# Changing a nanobody against a helix-turn-helix protein

The target, a helix-turn-helix domain protein from Rhodomicrobium: MPDKSLSSETSPAEPPKRKRALPVLAKKRAPDSQPEREIFARNLRKSRIDAGLSQRELAAVTGIAQAHISELENAMHNVCIDTMVKLAQAMRKPLFQMFQP

The starting binder, a nanobody: EVQLQASGGGFVQPGGSLRLSCAASGSTLSDYGVGWFRQAPGKEREFVSAILGRGNPRLYYADSVKGRFTISRDNSKNTVYLQMNSLRAEDTATYYCAPFGARFNFDDDAYWGQGTQVTVSS

Here is the predicted structure of the unmutated complex.
Amino acid sequence: MPDKSLSSETSPAEPPKRKRALPVLAKKRAPDSQPEREIFARNLRKSRIDAGLSQRELAAVTGIAQAHISELENAMHNVCIDTMVKLAQAMRKPLFQMFQP
Amino acid sequence: EVQLQASGGGFVQPGGSLRLSCAASGSTLSDYGVGWFRQAPGKEREFVSAILGRGNPRLYYADSVKGRFTISRDNSKNTVYLQMNSLRAEDTATYYCAPFGARFNFDDDAYWGQGTQVTVSS
């Protein structure tokens, strides 16, 4: 499955990139963001890395779009319980551990 | 560097079985796994199954093959197997194996190798 998330959707004319970079306001969060999103995002990223999976590989094995996984790891989007279960199962994590601080 | 070669494809009737092999030459350093992908004519390459981790590996299956395919590994032979049972016409595709659990570039043709053809037809 090809992964299209390597490029940004609104990417500018200057590609010195590589990265990720600081170019965009992608990590902007609302004031008083809900702690549960941040806790899940942090645990998702750590659990994925501990499982030895790239975002693309986690996408391949779960069927969840890689861009959505990226958004979830940055606490930028809602996540429904079915998606949480798929992600946790792919990483051999009980779901409750995804919410431990 | 790891070089993976898929083999074991062939022609089989619906309901039949095949076992594919993915043989590695060279050293496989820690944490490399193997993933199976397939591509039918006119379709995008899709994930089939993967095995990742040493001692107690994690096994992954696409929903379309779960319960019918079994992935396994023989470390003494540096070989991963995909046992495909209850084959259906929609399983017809070229099957590829590739390293899994490392930075993986799905667009690199050298990375994919030649694959092995599986044809399921009456």

The site comprises target Ala51, Arg56, Glu57, Ala60, Val61, Ala90 and Met91 in helices, and Gly52, Leu53, Ser54 and Arg92 in loops. The nanobody meets it with its CDR2 and CDR3 loops and framework residues Phe47 and Tyr60. Numbering is sequential along each chain, not by an antibody scheme.

All structures and binding outcomes here come from computer prediction, not measurement. Each trial changes the reference, meaning the best binder so far, and is compared with it. Residues are the binder's unless marked as the target's.

## The CDR2 and CDR3 loops

Q: Is the variant with Asn56 to Gln and Pro57 to Glu predicted to bind worse?

A: Yes, worse. Position 57 keeps its backbone hydrogen bond to target Arg92, but position 56 loses its own. In CDR3, Ala102 stops bonding to target Glu57, while Phe106 settles against it. The lost bonds may explain the decline.

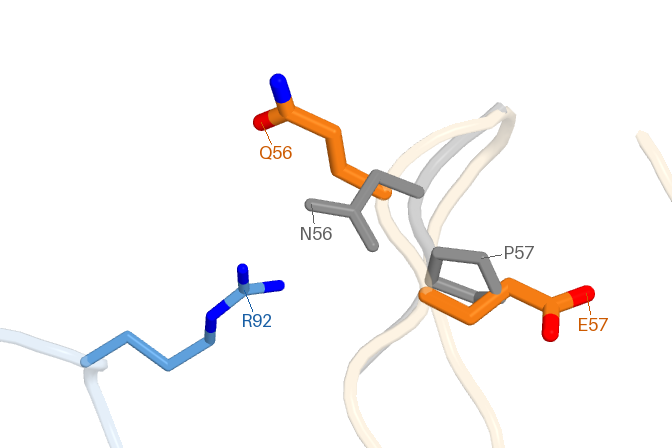
Asn56 to Gln and Pro57 to Glu near target Arg92, with old side chains gray, new ones orange and target residues blue. These views use one predicted model apiece and draw its polar contacts as dashes; the discussion ignores those that don't recur across predictions.

Q: Would Gly101 to Leu with Asp107 to Tyr be a step backward?

A: Yes, predicted binding worsens sharply, with no reliable placement. In the reference, Gly101's backbone hydrogen-bonds to target Glu57, while Asp107 has no lasting contact. A side chain at 101 may crowd that close approach.

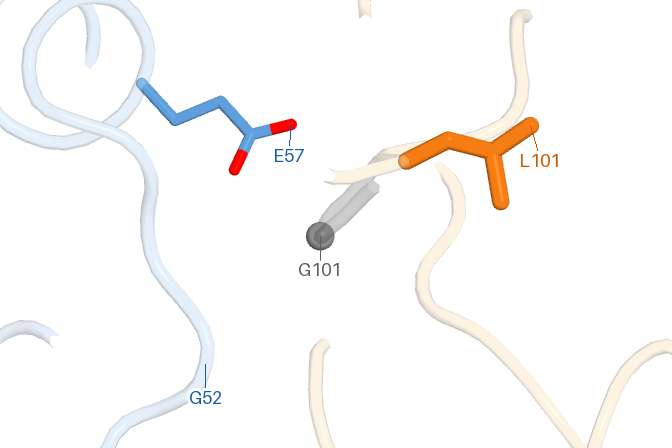
Gly101 to Leu, overlaid on the reference pose, by target Gly52 and Glu57.

Q: Is Leu52 to Phe with Arg58 to Asp an upgrade or a downgrade?

A: A large predicted downgrade, with an uncertain pose. Leu52 normally rests on target Leu53, and Arg58 lies against target Ala51 and Arg92, bonding to the alanine's backbone. Phe may be too bulky, or Asp too short.

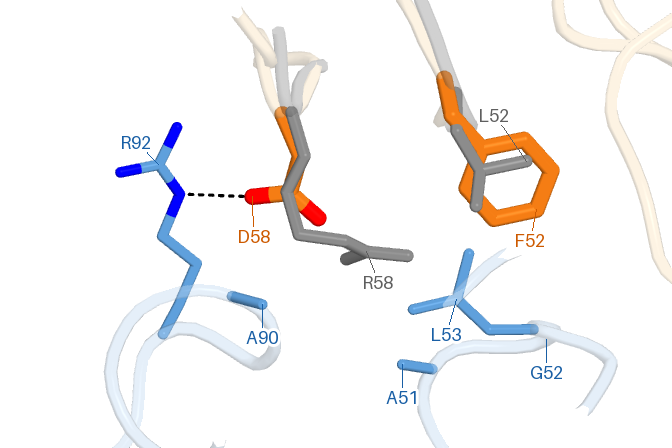
Leu52 to Phe and Arg58 to Asp near target Ala51, Leu53 and Arg92.

Q: Is the variant with Leu52 to Ser and Phe106 to Leu expected to bind worse?

A: Yes, far worse, and it finds no convincing position. Small, polar Ser is a poor substitute for leucine against hydrophobic target Leu53. Phe106 has no steady contact in this reference, but could still support its loop.

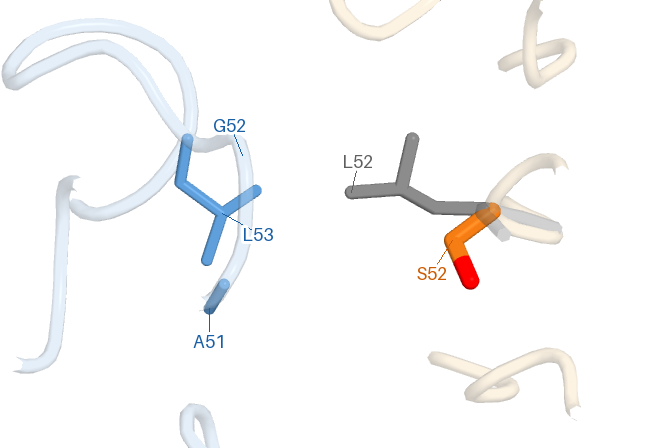
Leu52 to Ser, overlaid on the reference pose, by target Gly52 and Leu53.

Q: Would Leu52 to Ile with Asn56 to Arg set this binder back?

A: Yes, modelled binding worsens. Ile still meets target Leu53, and Phe106 gains contact with target Glu57. The new Arg56, however, only grazes target Arg92, and losing the backbone bond there may be the cost.

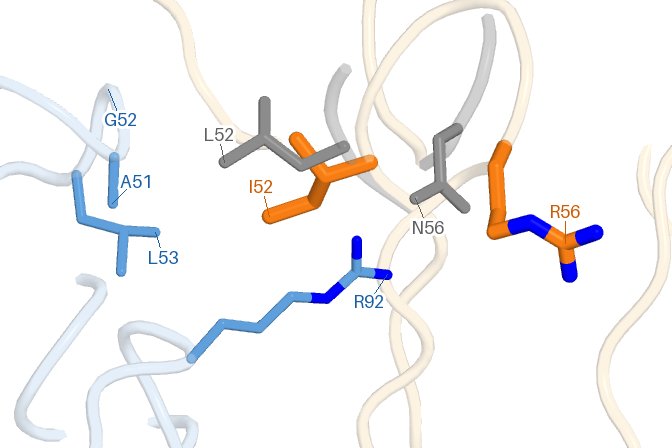
Leu52 to Ile and Asn56 to Arg near target Leu53 and Arg92.

Q: Does Gly101 to Ser with Phe104 to Gln make an upgrade or a downgrade?

A: A steep computed downgrade, without a trustworthy pose. Phe104 only brushes target Glu57 in the reference, whereas Gly101 bonds to it. Perhaps even serine is too much at 101.

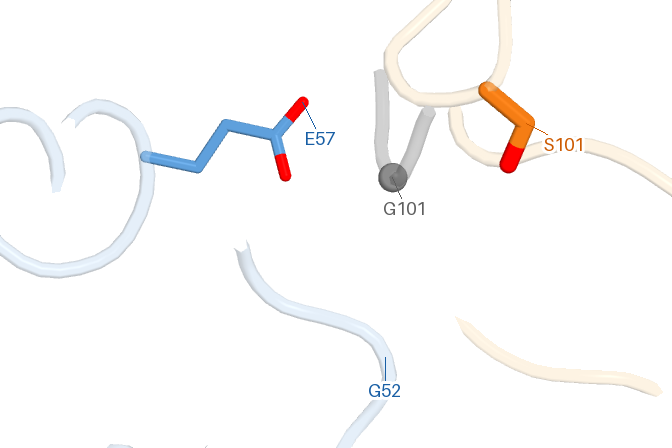
Gly101 to Ser, overlaid on the reference pose, by target Gly52 and Glu57.

## Position 58 and the middle of CDR3

Q: Is the variant with Arg58 to Tyr and Phe104 to Glu predicted to bind worse?

A: No, better, so it becomes the reference. Tyr58 gives up the hydrogen bond to target Ala51 but lies across target Ala51, Met91 and Arg92. Glu104 just skims target Ser54 and Arg56, and Phe106 now leans on target Glu57. A broad, neutral ring plausibly suits this patch better than a positive charge beside another, though the two changes are not tested separately.

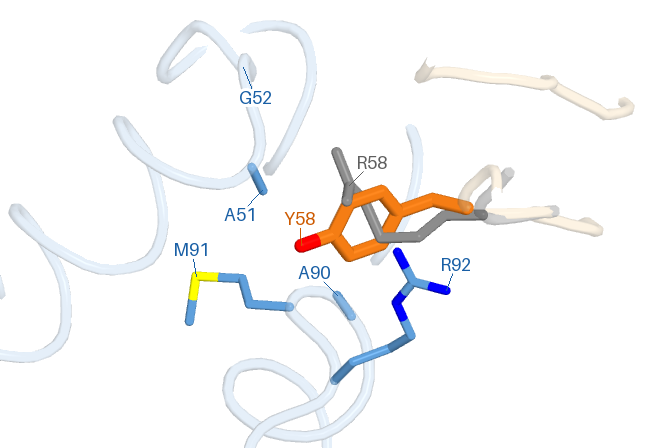
Arg58 to Tyr among target Ala51, Met91 and Arg92.

Q: Would Tyr58 to Ile with Phe100 to Leu be a step backward?

A: Yes, a long one in the prediction, leaving the pose unresolved. Phe100 normally covers target Leu53, Glu57 and Val61. Both it and Tyr58 give way to smaller side chains that probably cannot span the same surface.

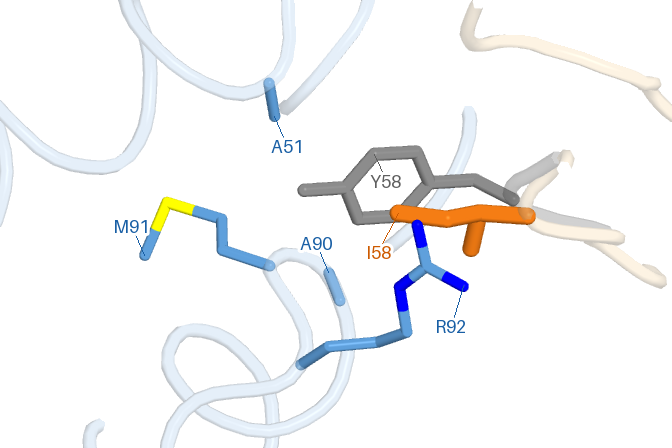
Tyr58 to Ile, overlaid on the reference pose, by target Ala51, Met91 and Arg92.

Q: Is Phe100 to Asp with Gly101 to Val an upgrade or a downgrade?

A: A severe predicted downgrade, with no dependable placement. Asp would bring negative charge beside target Glu57 and the nonpolar target Leu53 and Val61. Branched Val could also obstruct the backbone bond at 101.

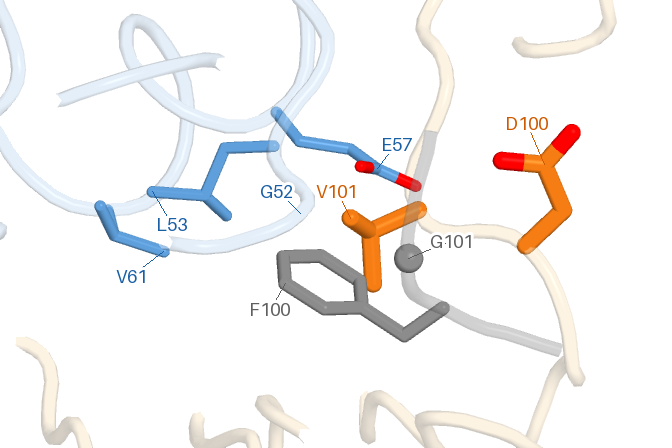
Phe100 to Asp and Gly101 to Val, overlaid on the reference pose, by target Leu53, Glu57 and Val61.

Q: Is the variant with Phe100 to Val and Gly101 to Gln expected to bind worse?

A: Yes, much worse, again with a doubtful pose. Val stays hydrophobic but lacks the ring's reach, and Gln adds bulk where glycine approaches target Glu57. Either could be responsible.

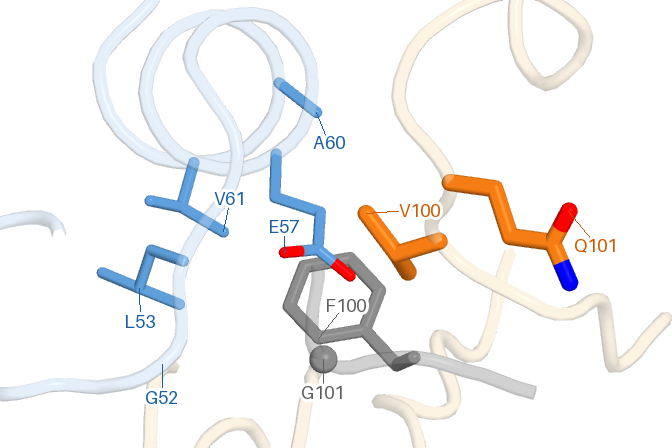
Phe100 to Val and Gly101 to Gln near target Leu53, Glu57 and Val61.

## The edge around target Arg92

Q: Would Asn56 to Arg with Glu104 to Phe be a step backward?

A: No, more like standing still in the prediction, and the reference stays. This time the binder's Arg56 keeps the backbone bond to target Arg92. It trades Asn's additional hydrogen bond for packing and a close like charge, which may roughly balance. Position 104 remains marginal, now grazing target Glu57.

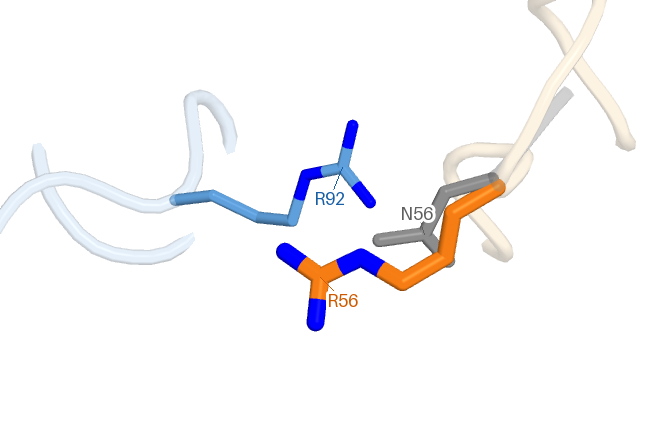
Asn56 to Arg beside target Arg92.

Q: Is Tyr58 to His with Phe106 to Leu an upgrade or a downgrade?

A: A large computed downgrade. His58 touches and hydrogen-bonds to target Arg92 but leaves target Ala51 and Met91. Leu106 loses Phe's contact with target Arg56 and Glu57. Also gone are Ala102's bonds to target Gly52 and Glu57 and Asp107's salt bridge to target Arg56, suggesting that CDR3 loosens broadly.

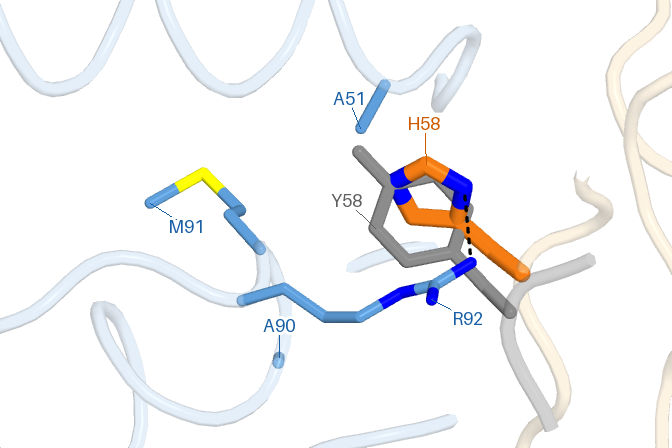
Tyr58 to His near target Ala51, Met91 and Arg92.

Q: Is the variant with Tyr58 to Ile and Arg103 to Asp predicted to bind worse?

A: Yes, far worse, and the binder shifts position. Of tyrosine's partners, Ile58 keeps only target Arg92. Asp103 loses the backbone hydrogen bond that Arg103 makes to target Ser54, so both loops appear to give ground.

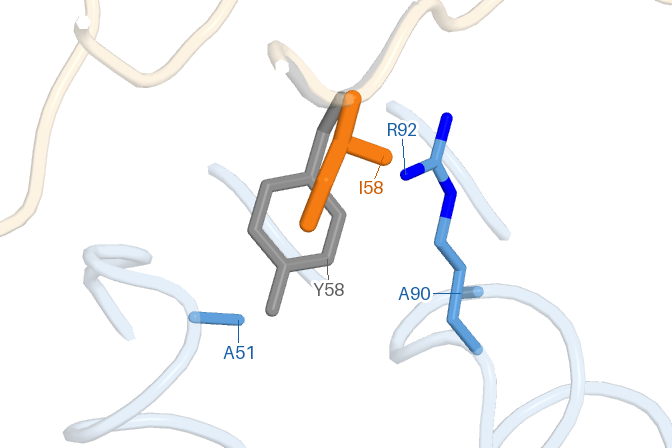
Tyr58 to Ile by target Ala51 and Arg92, with the old binder overlaid on the new pose.

Q: Would Pro57 to Leu with Tyr58 to Asp set the binder back?

A: Yes, modelled binding falls greatly. Leu57, like proline, hardly reaches target Arg92. Asp58 forms a salt bridge with that arginine but abandons target Ala51 and Met91. Glu104 gains contact with target Arg56, while Asn56 loses its backbone bond and Phe106 leaves target Glu57. Pairing charges seems a poor exchange for tyrosine's coverage.

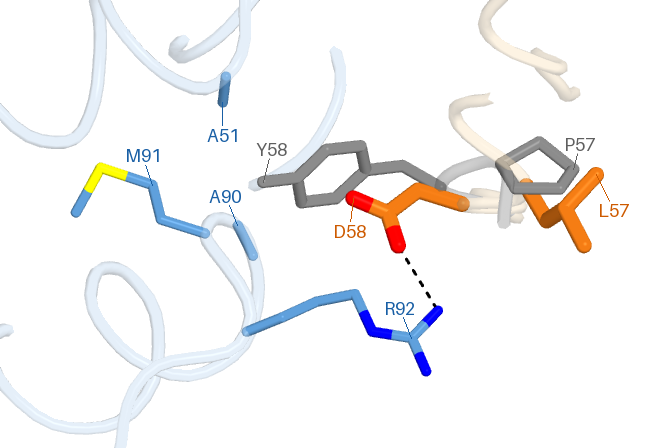
Pro57 to Leu and Tyr58 to Asp near target Ala51, Met91 and Arg92.

## CDR3 along target Gly52 to Glu57

Q: Is Glu104 to Phe with Asp107 to Phe an upgrade or a downgrade?

A: A predicted upgrade, and the new reference. Phe107 replaces the salt bridge to target Arg56 with packing, and Ala102 gains contact with target Leu53. Aromatic rings pair well with arginine, and the restored Phe104 only brushes target Glu57, so Phe107 is the likelier contributor. This also suggests that the earlier Tyr107 variant suffers mainly from its Leu101.

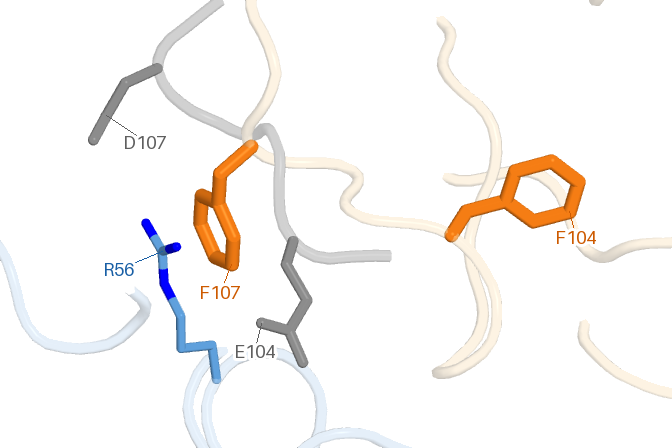
Glu104 to Phe and Asp107 to Phe by target Arg56, with the old binder overlaid on the new pose.

Q: Is the variant with Phe100 to Leu and Phe106 to Ile expected to bind worse?

A: Yes, far worse, with no credible pose. Both rings lie against target Glu57 in the reference, and Phe100 also covers target Leu53 and Val61. Hydrophobicity alone apparently cannot replace their size and shape.

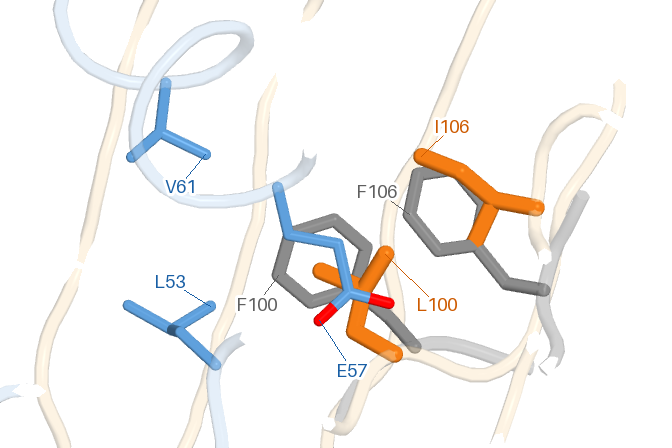
Phe100 to Leu and Phe106 to Ile near target Leu53, Glu57 and Val61.

Q: Would Ala102 to Tyr with Phe104 to Asn be a step backward?

A: No, predicted binding stays about level, and the reference is kept. Tyr102 preserves the backbone bonds to target Gly52 and Glu57 and the contacts with target Leu53 and Ser54, adding packing on target Gly52. Asn104 makes no lasting contact. Position 102 seems to have room for a ring without clearly profiting from it.

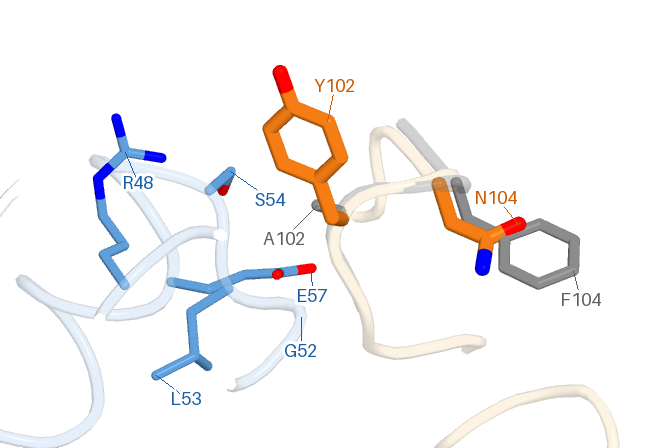
Ala102 to Tyr and Phe104 to Asn near target Gly52, Leu53, Ser54 and Glu57.

## The whole interface

The best design overall: EVQLQASGGGFVQPGGSLRLSCAASGSTLSDYGVGWFRQAPGKEREFVSAILGRGNPYLYYADSVKGRFTISRDNSKNTVYLQMNSLRAEDTATYYCAPFGARFNFFDDAYWGQGTQVTVSS

It carries Arg58 to Tyr and Asp107 to Phe, with position 104 back at its original Phe. It is predicted to bind better than the start, with moderate confidence in the modelled interface.

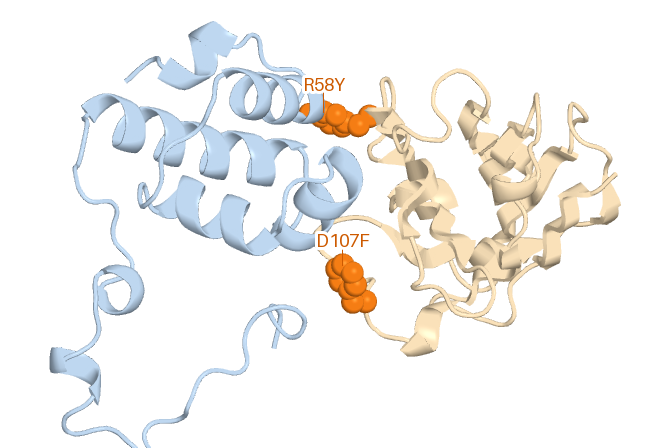
The final complex, with the target pale blue, the binder pale orange and side chains that differ from the start as orange spheres.

Because the changes come in pairs, the lessons for single positions are inferences. The predictions favor broad aromatic side chains: Tyr58 across target Ala51, Met91 and Arg92, Phe100 over target Leu53, Glu57 and Val61, Phe106 on target Glu57, and Phe107 on target Arg56. Leu52 supplies hydrophobic contact with target Leu53. Framework Phe47 and Tyr60, never varied, both meet target Val61, and Tyr60 bonds to the backbone of target Ala90.

The predictions also favor preserving the backbone hydrogen bonds from Asn56 to target Arg92, from Gly101 to target Glu57, and from position 102 to target Gly52 and Glu57. The side chains at 102 and 104 look more negotiable. What they disfavor is any side chain tried at 101, smaller replacements for the rings at 58, 100 and 106, and acidic residues at 58 or 100, even where a salt bridge forms.